Nanobody mutations against a Pseudomonas Rap1a/Tai immunity protein

The target is a Rap1a/Tai family immunity protein from the Pseudomonas syringae group, or possibly one domain of it.

Target sequence: MKSVLLLGMLTFWWAGYAIADGNALLKQCQSAQQLIDGNQISSTYDAGECIGTLQATVDTLEIARHTFSNDKNKPLAPLICWPSNKVIPKTQGLRIVIKYLEQHPQELHLNGSTLAVLALAGAFPCK

Starting nanobody (VHH): QVQLQESGGGLVQPGGSLRLSCAASGDFLDILFVGWYRQAPGHQRELVAVKMIGRPAKYTESVKGRFTISRDNARKMVYLQMNSLKPEDTAVYYCNALLVVARGGRAAIGVYWGQGTQVTVSS

Folding the sequences together gives this model.
Amino acid sequence: MKSVLLLGMLTFWWAGYAIADGNALLKQCQSAQQLIDGNQISSTYDAGECIGTLQATVDTLEIARHTFSNDKNKPLAPLICWPSNKVIPKTQGLRIVIKYLEQHPQELHLNGSTLAVLALAGAFPCK
Amino acid sequence: QVQLQESGGGLVQPGGSLRLSCAASGDFLDILFVGWYRQAPGHQRELVAVKMIGRPAKYTESVKGRFTISRDNARKMVYLQMNSLKPEDTAVYYCNALLVVARGGRAAIGVYWGQGTQVTVSS
Repeated sequence: MKSVLLLGMLTFWWAGYAIADGNALLKQCQSAQQLIDGNQISSTYDAGECIGTLQATVDTLEIARHTFSNDKNKPLAPLICWPSNKVIPKTQGLRIVIKYLEQHPQELHLNGSTLAVLALAGAFPCK
Repeated sequence: QVQLQESGGGLVQPGGSLRLSCAASGDFLDILFVGWYRQAPGHQRELVAVKMIGRPAKYTESVKGRFTISRDNARKMVYLQMNSLKPEDTAVYYCNALLVVARGGRAAIGVYWGQGTQVTVSS
């Protein structure tokens, strides 16, 4: 029992320090871009981390967009307004996030998921 | 676990003011979006005010110039200052937020609702 608790704390400790900032996200997403371009990939693990972060971000923005607009007050609320009311291709989202991170080095110390939201929501604002 | 709780509702005379608070408890990394909704008896819930990270606050037309949304990140609080209250502002007020949380050693984004607080403006 005590040994299991120690192993669990060590595992939890390492997992708790894996939250990526913008520097890590940029590196991860550059690897994902290499994969999409058919180039040699610097890190398959980093590419997977980026794709997972972007997928989770887009999924959450879609849930939030419907939640905030389902109360018939949609002129105020959506975080993001996709062109033609359709989620953009993941490869386009990847390019948008990479460009945002490259253009905002002063923000790279911030949480990577926050920066992904800023990048996508900033690219597709609602009027 | 993250929870939102509203407070500051009550009974007020027309022309009066109230300040609603939305306390976010639990561990979260950032607030991406906060919104205030209201629902009067017999009406659909309507969005009143929103504040999105990196953008100015927006308000429904009927409350512009009277209501102000704000937040205090250090205290994990979101506020709605309501001035010049009218009987038409009578409703249950709810806060809603999109938060970045730590889940399984990774950042995740969740949608959260408060339980509501009653505001009554007596004519």

The site is largely helical, with hydrophobic target residues such as F68, L79 and V117 alongside polar ones such as E49, N111 and T114. Both chains are numbered sequentially, without an antibody scheme. Every structure and outcome here is computed, and nothing has been measured in a lab. Mutations are always in the binder, and each variant is compared with the template, the best design so far.

1. Binder A107, in CDR3, only grazes target I19, N111 and S113. Is A107L predicted to be the better binder? Prediction: No, far worse. The variant has no reliable pose, which suggests that leucine is too bulky here.

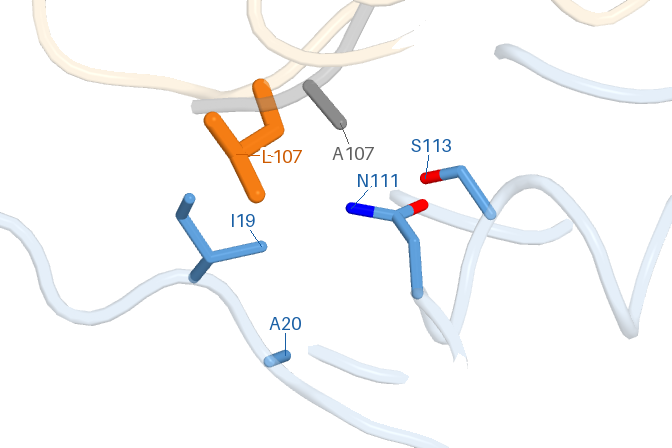
A107L beside target I19, N111 and S113, with the old side chain gray, the new one orange and target residues blue. The close-ups each come from a single predicted structure, whose polar contacts are dashed; the text goes by what most predictions agree on, which may be fewer bonds.

2. Binder R55, in CDR2, hydrogen-bonds to the backbone of target L79 and A121 and lies against A121 and P125. Does R55Y enhance binding? Prediction: No, it greatly diminishes it. No dependable pose emerges, probably because tyrosine cannot reproduce arginine's spread of hydrogen-bond donors.

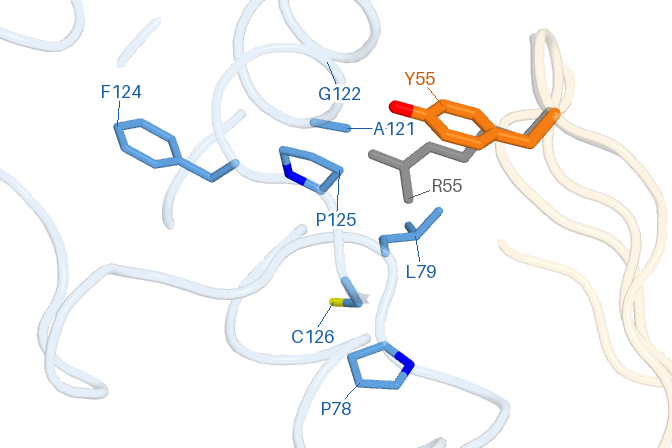
R55Y, laid onto the earlier design's pose, near target L79, A121 and P125.

3. Back at binder A107, with its faint contact to target I19, N111 and S113, where does A107S land relative to the template? Prediction: Above it. Serine hydrogen-bonds to target N111 and S113, and binder I109 gains contact with target T57. A hydroxyl seems to satisfy these polar neighbors without crowding them. A107S joins the template.

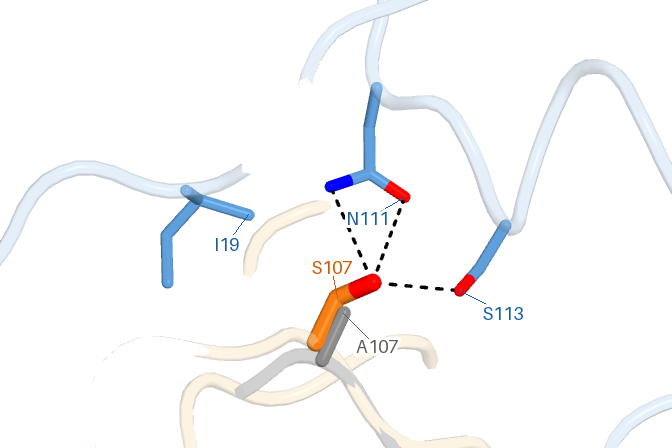
A107S with target I19, N111 and S113.

4. Binder R55 holds the target backbone at L79 and A121, while R106 in CDR3 forms a salt bridge with target E49. Does R55A/R106N leave binding better or worse? Prediction: Worse. The complex cannot be modelled with confidence. Losing either arginine's polar contacts could be responsible.

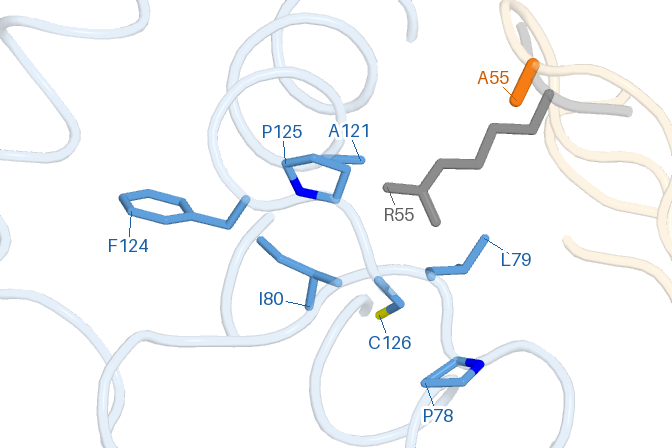
R55A near target L79, A121 and P125.

5. Binder S107 hydrogen-bonds to target N111 and S113. Does S107I weaken binding? Prediction: Yes, severely. No convincing pose remains. Isoleucine removes the hydroxyl and, like leucine, probably needs too much room.

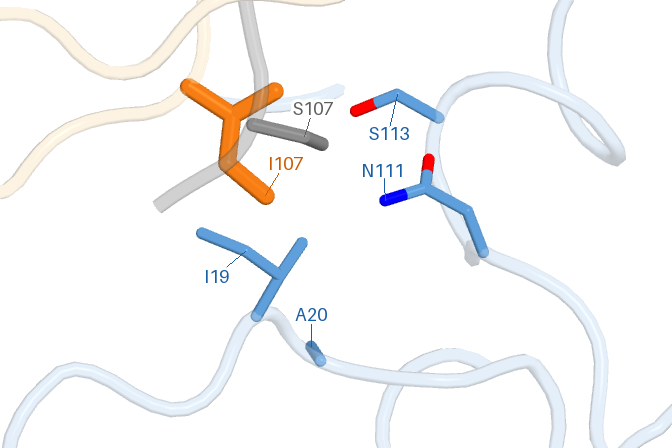
S107I beside target I19, N111 and S113.

6. Binder M52, in CDR2, touches target L79 and A121, and I109, in CDR3, touches target T57, T60 and S113. Is M52F/I109P the better binder? Prediction: Yes, by a wide margin. F52 keeps methionine's partners and adds target V117 and L118. P109 nestles against target A56, T57, T60 and V117, with a backbone hydrogen bond to T60. Binder S107 gains a backbone bond to target S113 and binder V111 reaches target I63, while binder I53 and L98 lose target L118 and A64, respectively. The aromatic ring may fill a hydrophobic patch and proline may steady the loop, but their contributions cannot be separated. Both carry forward.

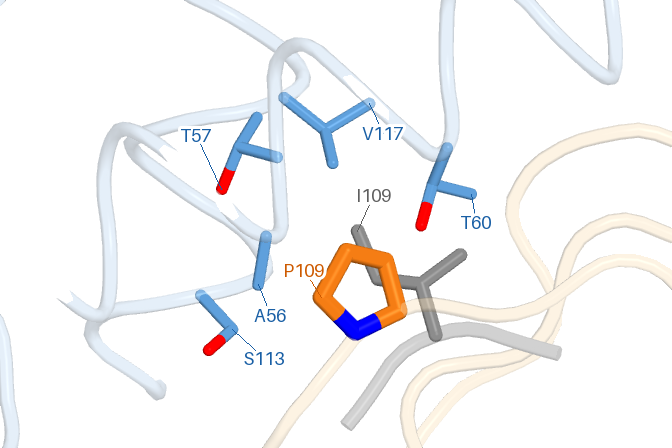
I109P among target A56, T57, T60, S113 and V117.

7. Binder V100, in CDR3, rests on target S113 and T114. Is binding enhanced by V100I? Prediction: No, essentially unaltered. Isoleucine has the same partners, so its extra carbon apparently adds little. Binder Y37 gains a hydrogen bond to the target F68 backbone, but the template keeps valine.

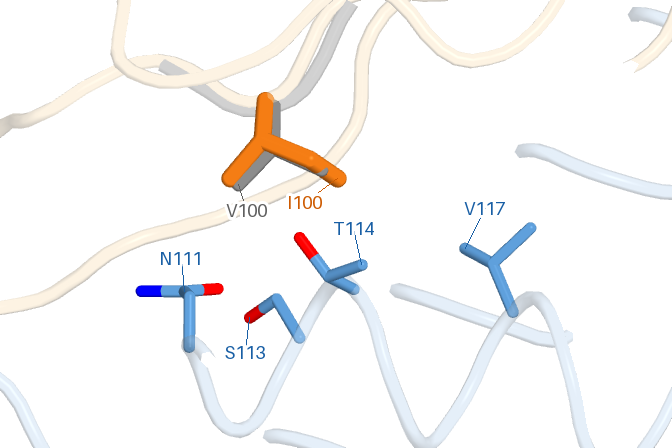
V100I with target S113 and T114.

8. Binder F33, in CDR1, leans on target L79. Where does F33Y land? Prediction: Below the template. Tyrosine contacts target F68 instead of L79, and binder L98 loses target T60. A larger, more polar ring may fit poorly between these hydrophobic residues.

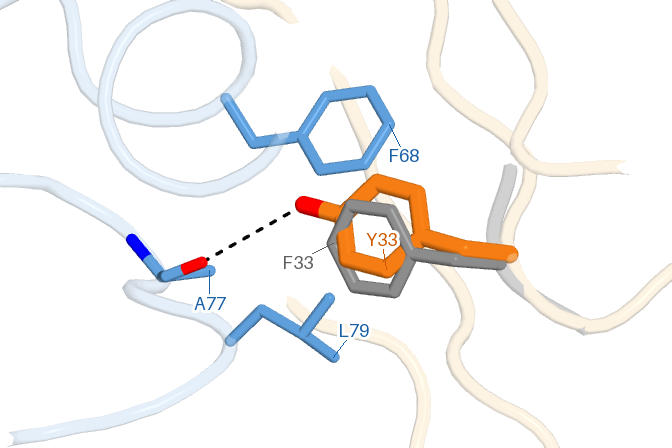
F33Y near target F68, A77 and L79.

9. Again starting from binder F33 against target L79, is binding better or worse with F33V? Prediction: Better. Valine touches both target F68 and L79, and binder V50 and L98 also gain contact with F68. The smaller side chain probably lets the surfaces close together. The template takes on F33V.

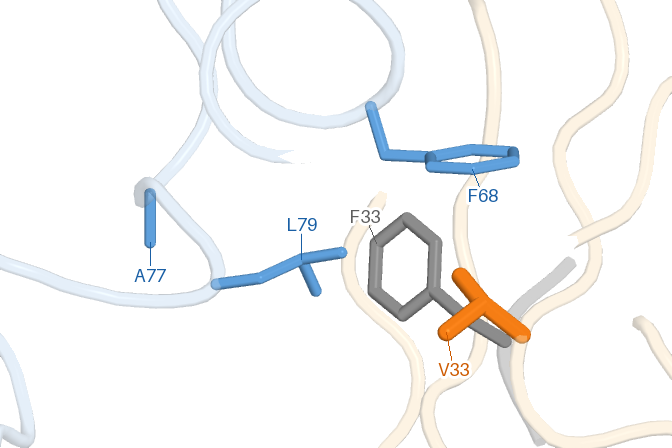
F33V near target F68, A77 and L79.

10. Binder L32, in CDR1, covers target T114 and V117. Does L32G weaken binding? Prediction: Yes, drastically. The variant finds no trustworthy pose. Glycine gives up the hydrophobic contact and may also loosen the loop.

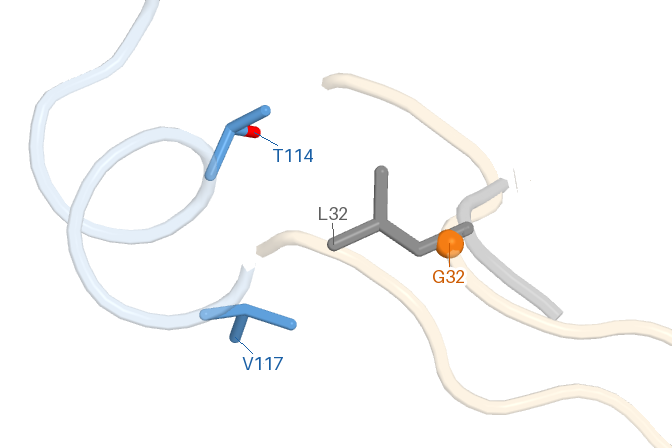
L32G, laid onto the earlier design's pose, beside target T114 and V117.

11. Binder V100 sits against target S113 and T114. Is V100P the better binder? Prediction: No, much worse. Proline merely brushes target N111, S113 and T114. Its constrained backbone may bend CDR3 out of close contact.

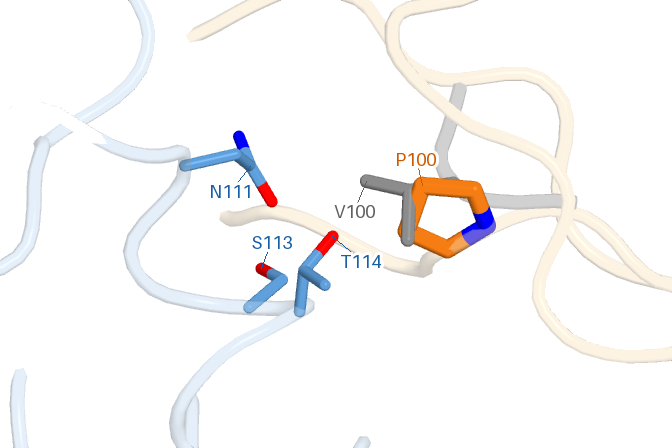
V100P with target N111, S113 and T114.

12. Binder V100 contacts target S113 and T114, and V111, also in CDR3, contacts target I63, A64 and F68. Does V100H/V111L enhance binding? Prediction: No, it is about the same. H100 keeps valine's partners and hydrogen-bonds to target T114, while L111 lies on target T67 and F68. Binder D30, Y37 and I53 gain contacts, but binder L32 loses target T114 and V117, and binder L98 loses target T60. Gains and losses may cancel, and neither mutation is kept.

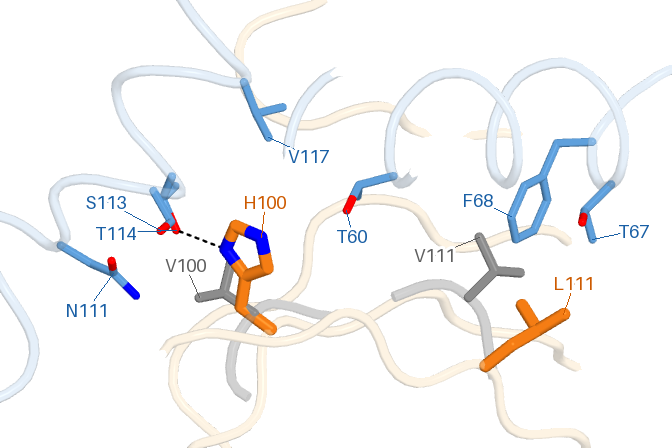
V100H/V111L with target T67, F68, S113 and T114.

13. Binder S107 bonds to target N111 and S113 through its side chain, and to S113 through its backbone. Where does S107R land? Prediction: Far below the template. Arginine keeps the backbone bond and reaches target A20, but the side-chain bonds vanish and binder P109 loses target A56. Polarity evidently does not make up for excess size.

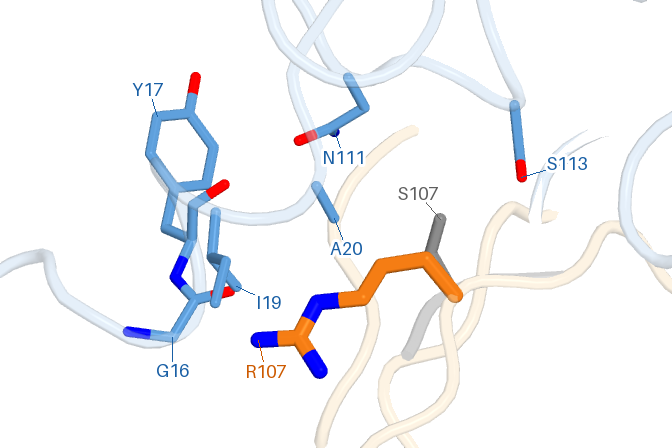
S107R near target I19, A20, N111 and S113.

14. Binder A97, in CDR3, hardly touches target F68. Is binding better or worse with A97S? Prediction: Neither; it looks about equal. Serine is just as peripheral, so its hydroxyl likely has little to offer. Alanine stays.

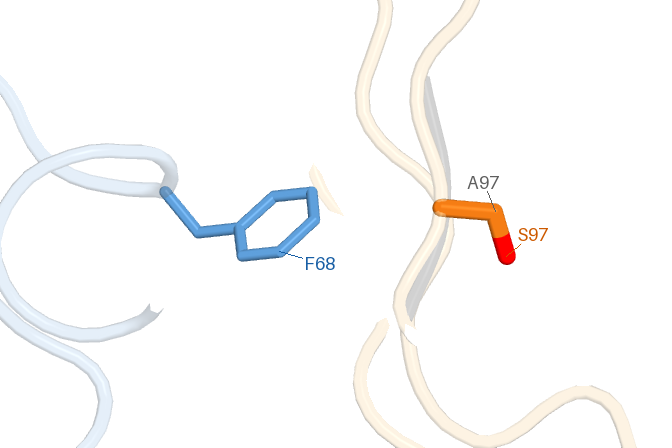
A97S near target F68.

15. Binder V34, in CDR1, skims target F68, and binder S107 hydrogen-bonds to target N111 and S113. Does V34L/S107Y weaken binding? Prediction: Yes, greatly. L34 remains marginal. Y107 lies against target I19 and N111, keeping only the backbone bond to S113, while binder V100 and P109 lose target S113 and A56, respectively. The other bulky substitutions at 107 make tyrosine the likelier cause, though V34L is not tested alone.

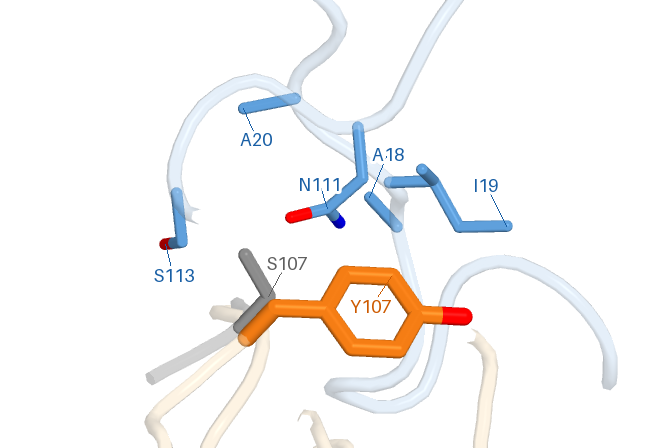
S107Y near target I19, N111 and S113.

16. Binder L98, in CDR3, contacts target T60 and F68. Is L98I the better binder? Prediction: No, far worse. Isoleucine keeps both partners and adds target A64, which binder V111 loses, and binder Y37 gains contacts with target T67 and F68. These contacts do not explain so large a drop.

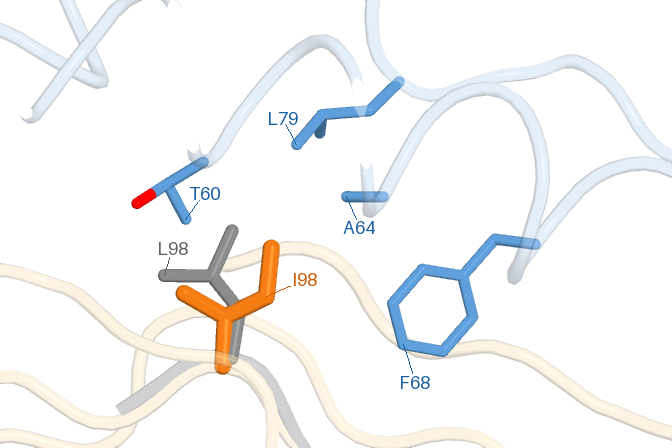
L98I among target T60, A64, F68 and L79.

The best design is variant 9, carrying F33V/M52F/A107S/I109P. It has a confidently modelled interface and is predicted to bind far better than the starting nanobody.

Final sequence: QVQLQESGGGLVQPGGSLRLSCAASGDFLDILVVGWYRQAPGHQRELVAVKFIGRPAKYTESVKGRFTISRDNARKMVYLQMNSLKPEDTAVYYCNALLVVARGGRSAPGVYWGQGTQVTVSS

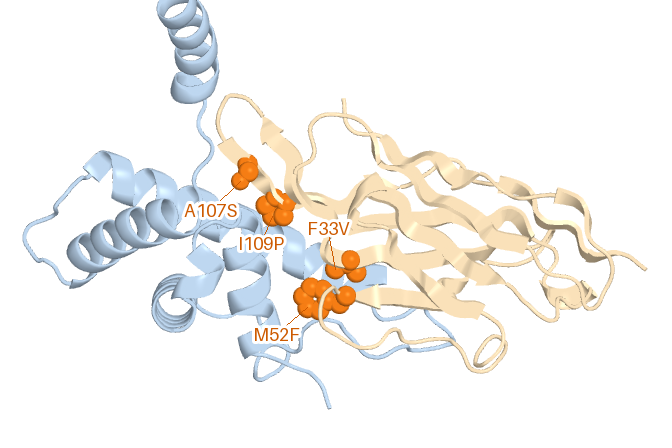
The final complex, with the target pale blue, the binder pale orange and the side chains that differ from the start as orange spheres.

What does this target want from a binder? The predictions favor close hydrophobic packing around target F68 and L79, with compact valine at binder 33 and leucine at 98. They favor F52 against target L79 and A121 together with P109 against target A56, T57, T60 and V117, a pair tested only jointly. Binder L32 supplies nonpolar cover for target T114 and V117.

The favored polar contacts are a small hydroxyl at binder 107 for target N111 and S113, and arginine at 55 for the target backbone at L79 and A121. Binder R106 pairs with target E49, although its own contribution is not isolated. Binder 97 tolerates serine, and 100 accepts isoleucine or, alongside V111L, histidine. The predictions argue against bulk at binder 107, tyrosine at 33 or 55, glycine at 32, proline at 100 and isoleucine at 98.